# Designing a minibinder against a DUF4878 domain-containing protein

An arginine stands out on a helix of the target, a DUF4878 domain-containing protein, placing a positive charge beside a leucine-rich surface. An 81-residue minibinder meets this site mainly through its fourth helix.

Target sequence: MEGAREAAEGYVQALKDGDGETACELLTRGAVDELEDRTRTDCADSLGALFGAVEGASEDLERLEVTDVNVAGRVATATISGGPGGRVTKELAKEGEEWRLTSPIGG

Starting binder: GVKEEFIEIFKKISKNIDDDNEEEVKKNLKEALELIKKNKISKELKDELIEEAEKIMPSDAKDKAHAIIVLLLDLQVLLLN

The predicted pose of the binder on its target:
């Protein structure tokens, strides 16, 4: 079981659980900095507010799952599927010994 | 049109955050998610909506409303491709 897959799956589970703190721990430092700059709000608070508010709001969100992971050295990609027709590929990078997502959602 | 519908939802979100009404904020976010599912939102429309969100937020609660709106618009990628 790959560390990159575990990180991507943990992020998706944090989204489903409304757990902004866990989600932020799974982001790279650069991703956290960019998110806090864009939202002008602490990462855990912003992701927690969004994830908590959308929890249970759509079957597509409950269907999110990691379907494919490819690792190449210190970078990886994970495909997250949202059910019929919706999917996105997330990039991960290894920071020290831990795999983290380089962006919080689509971009 | 669709842009105006989003702007009205954003105004509700801002007001309900100012009023500390979490249940109504959740309701407004669900309305926005349904609107996103029904409509394809171009990059240009997304940028316009973020710009309009900057104009809506008049209070100390505004940063939380802004964060939620920005992240909501980013979330659409998972729902639409």
């Amino acid at each position: 079981m790959e560390g990159a897959r575990e990180a991507a799956e943990g992020y998706v589970q944090a989204l489903k659980d409304g757990d902004g703190e866990t989600a932020c721990e799974l982001l790279t430092r650069g991703a956290v900095d960019e998110l806090e700059d864009r939202t002008r709000t602490d990462c855990a608070d912003s992701l927690g507010a969004l994830f908590g508010a959308v929890e249970g709001a759509s079957e597509d969100l409950e269907r999110l799952e990691v379907t494919d992971v490819n690792v190449a050295g210190r970078v990886a990609t994970a495909t997250i599927s949202g059910g019929p027709g919706g999917r996105v590929t997330k990039e991960l990078a290894k920071e020290g010994e831990e795999w983290r997502l380089t962006s919080p959602i689509g971009g | 049109g669709v842009k105006e519908e989003f702007i009205e939802i954003f105004k509700k979100i801002s007001k309900n955050i100012d009023d500390d009404n979490e249940e109504e904020v959740k309701k407004n976010l669900k309305e926005a998610l349904e609107l996103i599912k029904k409509n394809k939102i171009s990059k240009e429309l997304k940028d316009e909506l973020i710009e309009e969100a900057e104009k809506i937020m008049p209070s100390d609660a505004k940063d939380k409303a802004h964060a939620i709106i920005v992240l909501l618009l980013d979330l659409q990628v998972l729902l639409l491709n």

All structures and binding effects here are computed predictions, not laboratory measurements. Each trial makes substitutions in the baseline, the best binder so far, and is compared with it.

## The polar edge around target Arg40

Trial 1. Predicted binding after p.Asp63Asn is about unchanged. Binder Asp63, on helix 4, forms a salt bridge with target Arg40, and asparagine keeps its shape without the charge. The variant cannot be placed reliably, but the result suggests that this charge is dispensable. The baseline stays.

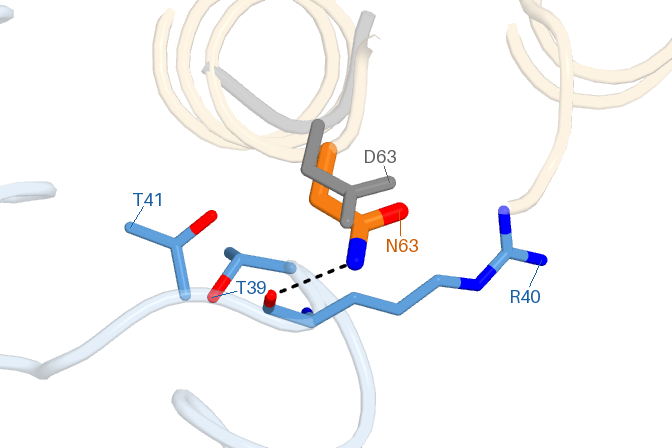
Binder p.Asp63Asn near target Thr39, Arg40 and Thr41, with the old side chain gray, the new one orange and target residues blue. Dashes in these pictures mark polar contacts in a single prediction; the text follows the consensus of the predictions, so the two can differ.

Trial 2. The p.Leu29Arg/p.Met57Gln/p.Lys64Asn/p.His66Leu variant is expected to lose affinity and is dropped. Binder Leu29 rests on target Ala53, while binder Met57 and Lys64 only graze the site. Binder His66 touches target Thr39 and hydrogen-bonds to the Arg38 backbone, which a leucine side chain cannot do. The new contacts are uncertain, so the cause remains open.

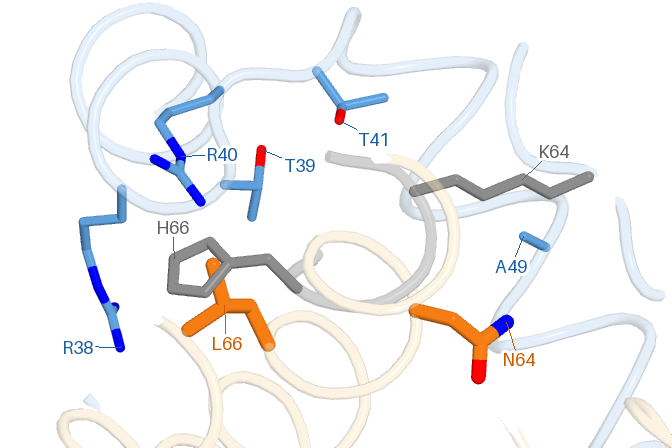
Binder p.Lys64Asn/p.His66Leu, overlaid on the baseline pose near target Arg38, Thr39, Thr41 and Ala49.

Trial 3. The prediction for p.Asp63Lys/p.His66Tyr/p.Ile68Ala/p.Asn81Gln is no real difference, so the baseline stands. Binder Lys63 gives up the salt bridge to target Arg40, and Tyr66 keeps target Thr39 but loses the backbone hydrogen bond. Binder Ala68 still meets target Ala49, and Gln81 stays peripheral. Gains and losses may cancel here.

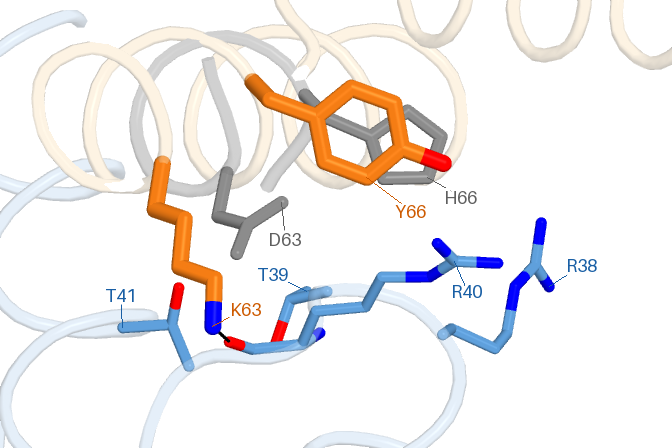
Binder p.Asp63Lys/p.His66Tyr beside target Arg38 through Thr41.

Trial 4. Modelled binding after p.Leu33Lys/p.Asp63Glu is reduced, and neither substitution is kept. Glutamate preserves the charge facing target Arg40, whereas lysine puts a charge where binder Leu33 covered target Val54. That mismatch is a plausible cause, though it is not tested alone and the variant has no dependable pose.

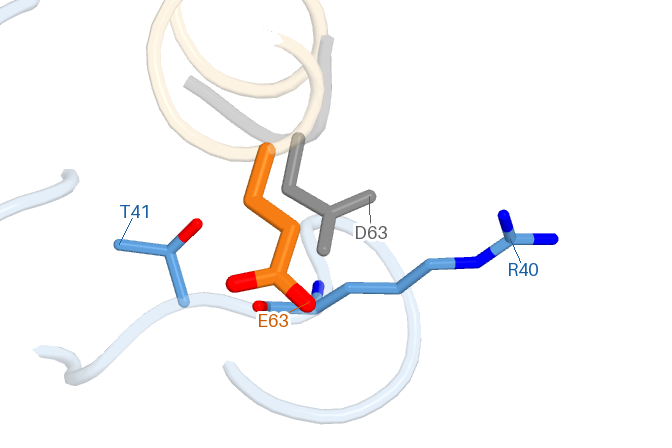
Binder p.Asp63Glu with target Arg40 and Thr41.

## Helices 2 and 4 along the nonpolar face

Trial 5. The p.Leu75Phe variant is predicted to keep roughly the baseline's affinity and is not adopted. The ring retains target Leu61 and Ile105 and also reaches Leu15. Elsewhere, binder Asp63 loses its salt bridge and Leu71 leaves target Leu47, which may offset the added packing.

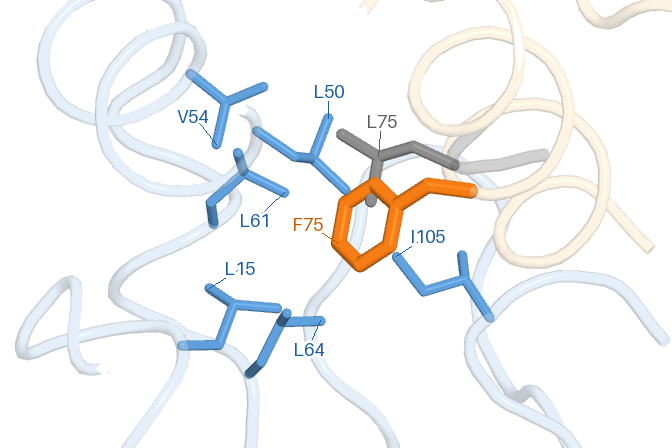
Binder p.Leu75Phe among target Leu15, Leu61 and Ile105.

Trial 6. For p.Ile68Ala, the computed outcome is a gain in affinity, making this the baseline. Either side chain touches target Ala49, but alanine may let helix 4 settle more comfortably. Binder Ser59, Ala67 and Val70 now meet target Arg40, Ser46 and Arg38, respectively, although the Asp63 salt bridge and Leu75's packing against target Ile105 are lost. The accompanying substitutions in trial 3 may have masked this benefit.

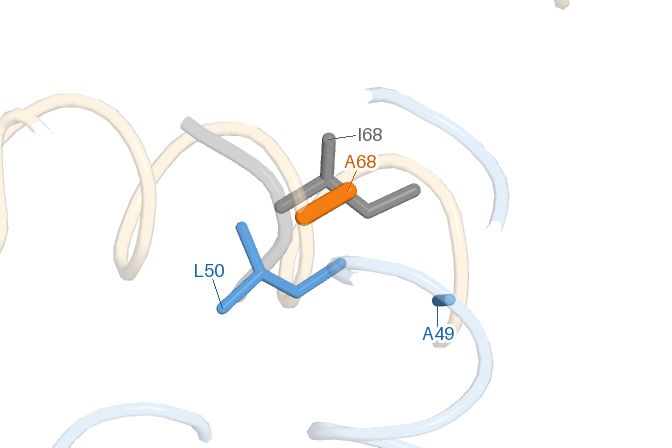
Binder p.Ile68Ala opposite target Ala49 and Leu50.

Trial 7. Predicted binding after p.Leu29Phe/p.His66Tyr/p.Leu75Gly/p.Val77His is improved, and all four carry forward. Binder His77 reaches target Gly106, whereas valine had no consistent partner, and Phe29 keeps the contact with target Ala53. Binder Tyr66 sits more loosely on target Thr39 than histidine did, and Gly75 removes a side chain that by now only skimmed the surface. No single substitution can be credited.

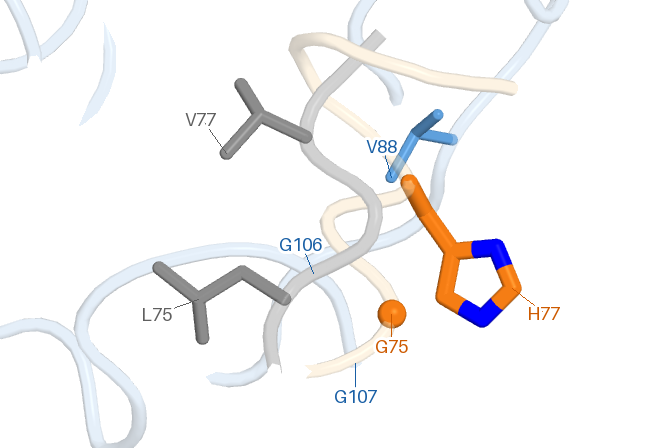
Binder p.Leu75Gly/p.Val77His near target Val88, Gly106 and Gly107, with the old binder overlaid on the new pose.

Trial 8. The p.Leu72Ala/p.Leu80Phe variant is expected to gain a great deal of affinity and becomes the baseline. Binder Ala72 largely withdraws from target Leu50. Binder Leu80 only brushed target Gly85, but Phe80 lies against target Val54. Binder Leu33 also picks up target Ala53 and Val54, and Leu71 gains target Leu47. Less bulk mid-helix and more at its end may fit this nonpolar face better, though the two effects are not separated.

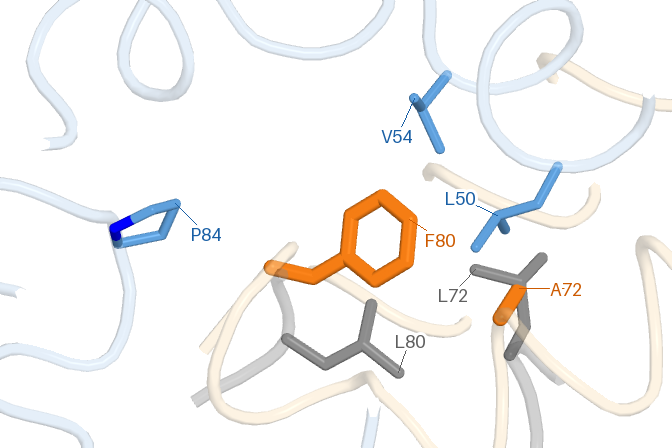
Binder p.Leu72Ala/p.Leu80Phe with target Leu50, Val54 and Pro84.

## The end of helix 4 and the target loops

Trial 9. The prediction for p.Leu33Val/p.Lys64Asn/p.Leu79Tyr/p.Phe80Trp is a large loss in affinity, so the baseline stays. The substitutions shorten binder Leu33, remove the charge beside target Asp45, and enlarge binder Phe80 and Leu79, the latter nestled among target Leu50, Leu61 and Ile105. Crowding is possible, but there is no trustworthy pose to show it.

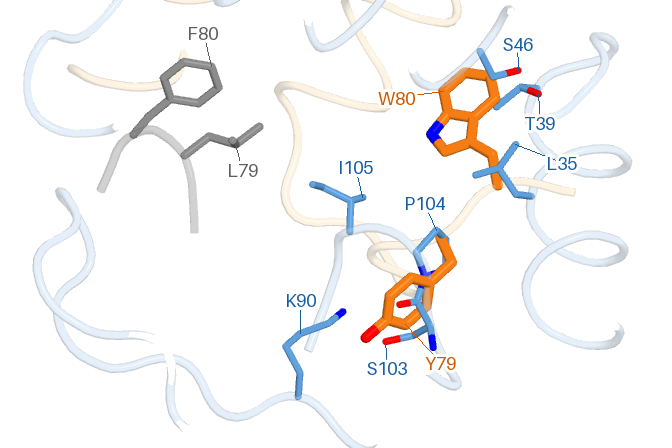
Binder p.Leu79Tyr/p.Phe80Trp, overlaid on the baseline pose, with target Leu35, Thr39, Ser46 and Ile105.

Trial 10. Computed binding after p.Leu78Tyr is sharply reduced, so leucine is retained. Binder Leu78 fits against target Leu64 and Val88, while tyrosine trades Leu64 for target Ile105 and Gly106. The binder shifts, and His77 loses the hydrogen bonds it makes to the target Gly85 backbone in the baseline. This spot appears too tight for an aromatic ring.

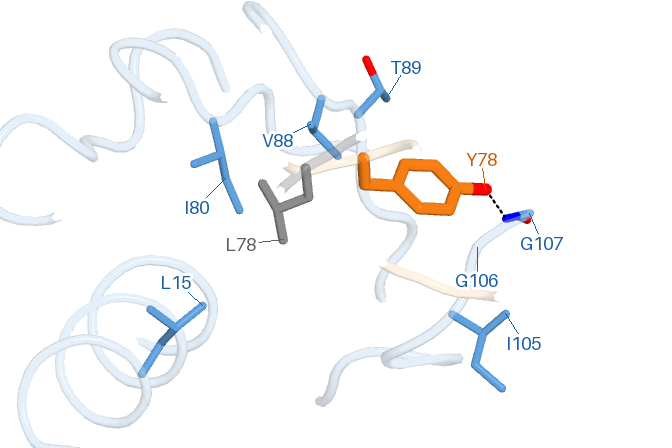
Binder p.Leu78Tyr near target Val88, Ile105 and Gly106.

Trial 11. The p.Asp74Asn/p.Gly75Leu/p.His77Lys/p.Asn81Gln variant is predicted to bind far more weakly and is set aside. Binder Asn74 loses aspartate's salt bridge to target Arg38 and, like Leu75, rests on target Ile105. Binder Lys77 keeps the backbone pairing with target Gly85, but its side chain bonds to the target Arg87 backbone instead. Binder Gln81 remains marginal, and Leu33 loses its packing. The missing charge pair is one of several possible causes.

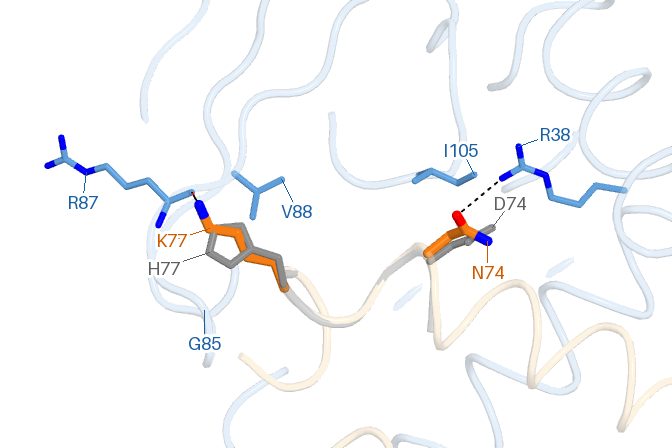
Binder p.Asp74Asn/p.His77Lys with target Arg38, Gly85, Arg87 and Ile105.

Trial 12. For p.Leu79Ile, the modelled result is a steep loss in affinity, and leucine stays. Isoleucine gives up the packing against target Leu50, Leu61 and Ile105, while binder His77 loses its hydrogen bonds to target Gly85. The two side chains match in size, so shape probably matters: isoleucine branches closer to the backbone.

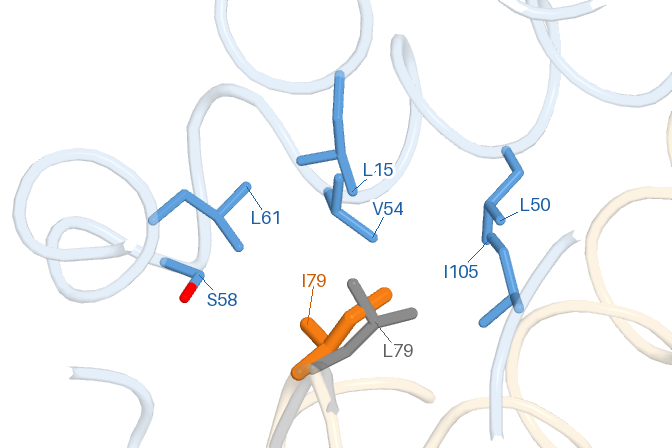
Binder p.Leu79Ile among target Leu50, Ser58, Leu61 and Ile105.

Trial 13. Predicted binding after p.Asp74Asn/p.His77Leu/p.Leu78Phe/p.Asn81Gln is greatly reduced, leaving the baseline in place. Binder Asn74 hardly reaches target Arg38, Leu77 lacks the hydrogen bonds to target Gly85, and Phe78 exchanges target Leu64 for Gly106. Binder Gln81 changes little. This echoes trials 10 and 11 without isolating a cause.

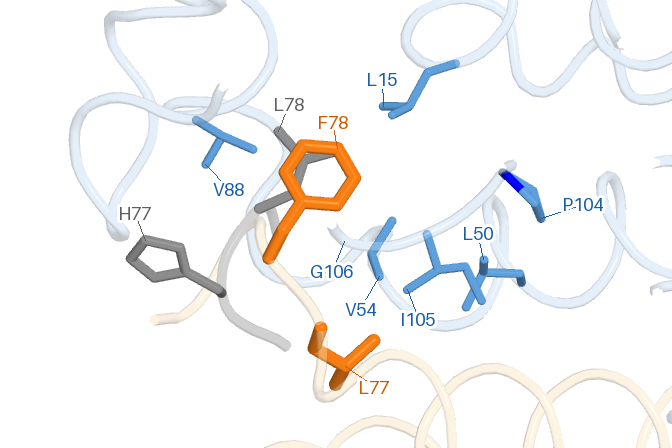
Binder p.His77Leu/p.Leu78Phe near target Val88, Ile105 and Gly106.

## Around target Ala53

Trial 14. The p.Phe29Arg variant is expected to lose much of its affinity and is discarded. On binder helix 2, Phe29 now only grazes target Ala53, and arginine makes fuller contact, so the contacts do not explain the loss. A nonpolar residue here may support the binder's own fold, which would also fit trial 2.

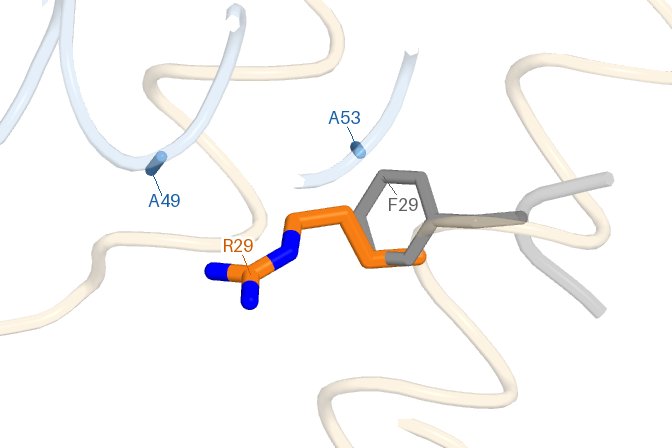
Binder p.Phe29Arg beside target Ala49 and Ala53.

Trial 15. The prediction for p.Asp63Lys/p.Ala68Ile/p.Ala72Leu/p.His77Val is a large drop in affinity, and none is kept. Binder Lys63 breaks the salt bridge to target Arg40, which this baseline has regained. Binder Val77 holds target Val88 but releases Gly85. Binder Ile68 and Leu72 add contact around target Leu50, yet they restore bulk removed in trials 6 and 8 and may hinder the seating of the helix.

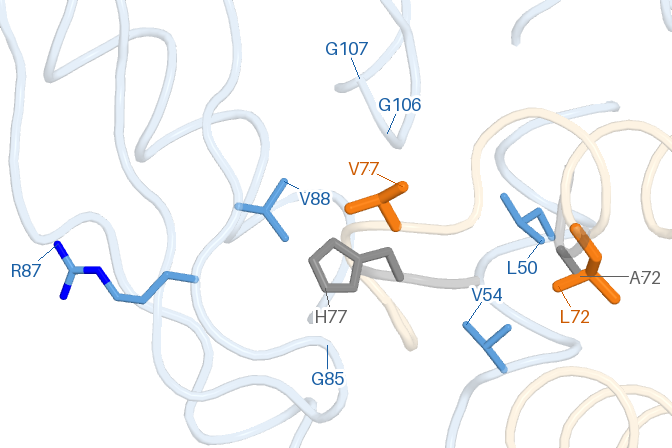
Binder p.Ala72Leu/p.His77Val with target Leu50, Val54, Gly85 and Val88.

## The target arginines and the nonpolar face

Trial 16. Modelled binding after p.Glu54Val/p.Ala72Val is much weaker, so the baseline holds. Binder Glu54, on helix 3, lightly touches target Arg40, as Ala72 does target Leu50. Valine suits helices less well than either residue, which could matter, but the new contacts cannot be assigned.

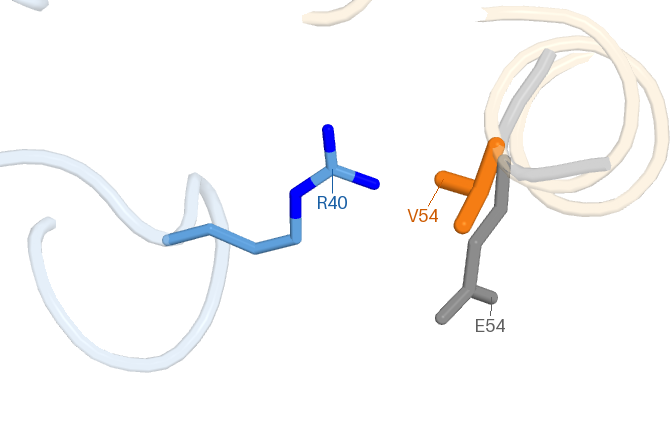
Binder p.Glu54Val, overlaid on the baseline pose near target Arg40.

Trial 17. The p.Asp74Glu/p.Leu79Lys variant is predicted to lose affinity heavily and is not adopted. Binder Glu74 preserves the salt bridge with target Arg38, but Lys79 leaves leucine's nonpolar pocket and merely brushes target Val88. The binder moves, and His77 parts from target Gly85. The cost of burying a charge is a likely explanation, although glutamate's extra length may contribute.

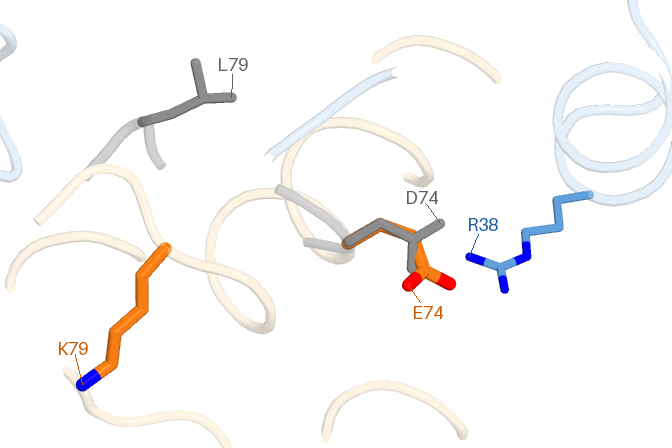
Binder p.Asp74Glu/p.Leu79Lys with target Arg38, the old binder overlaid on the new pose.

## The whole interface

The best design comes from trial 8 and carries p.Leu29Phe/p.His66Tyr/p.Ile68Ala/p.Leu72Ala/p.Leu75Gly/p.Val77His/p.Leu80Phe. Its predicted binding is far better than the starting binder's, and its interface is modelled with confidence.

Final binder: GVKEEFIEIFKKISKNIDDDNEEEVKKNFKEALELIKKNKISKELKDELIEEAEKIMPSDAKDKAYAAIVLALDGQHLLFN

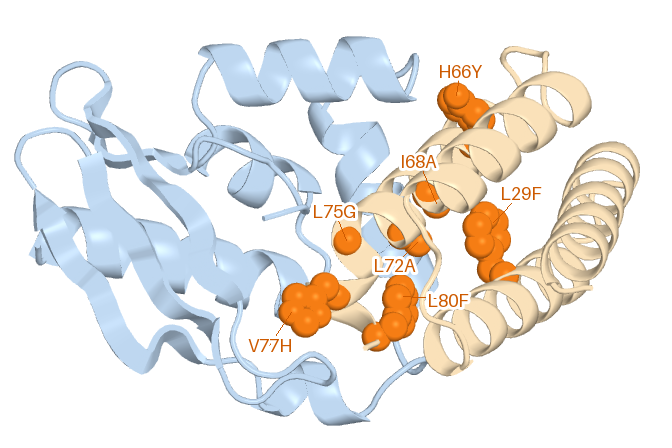
The final complex, with the target pale blue, the binder pale orange and side chains that differ from the start as orange spheres.

The predictions favor a nonpolar core on helix 4. Binder Leu71 lies among target Leu35, Leu47, Leu50 and Ile105, Leu78 meets target Leu64 and Val88, and Leu79 meets target Leu50, Leu61 and Ile105. Binder Phe80 and Leu33 cover target Val54. Small side chains suit the middle of the helix, most clearly Ala68, with Ala72 and Gly75 supported only in combinations.

Around this core, the favored design pairs binder Asp74 with target Arg38 and binder His77 with the target Gly85 backbone, though neither position is tested alone. The charge at binder position 63 appears less important. In the binder, the predictions argue against aromatic rings at 78, replacing Leu79, positive charges at 29 or 33, and renewed bulk at 68 and 72.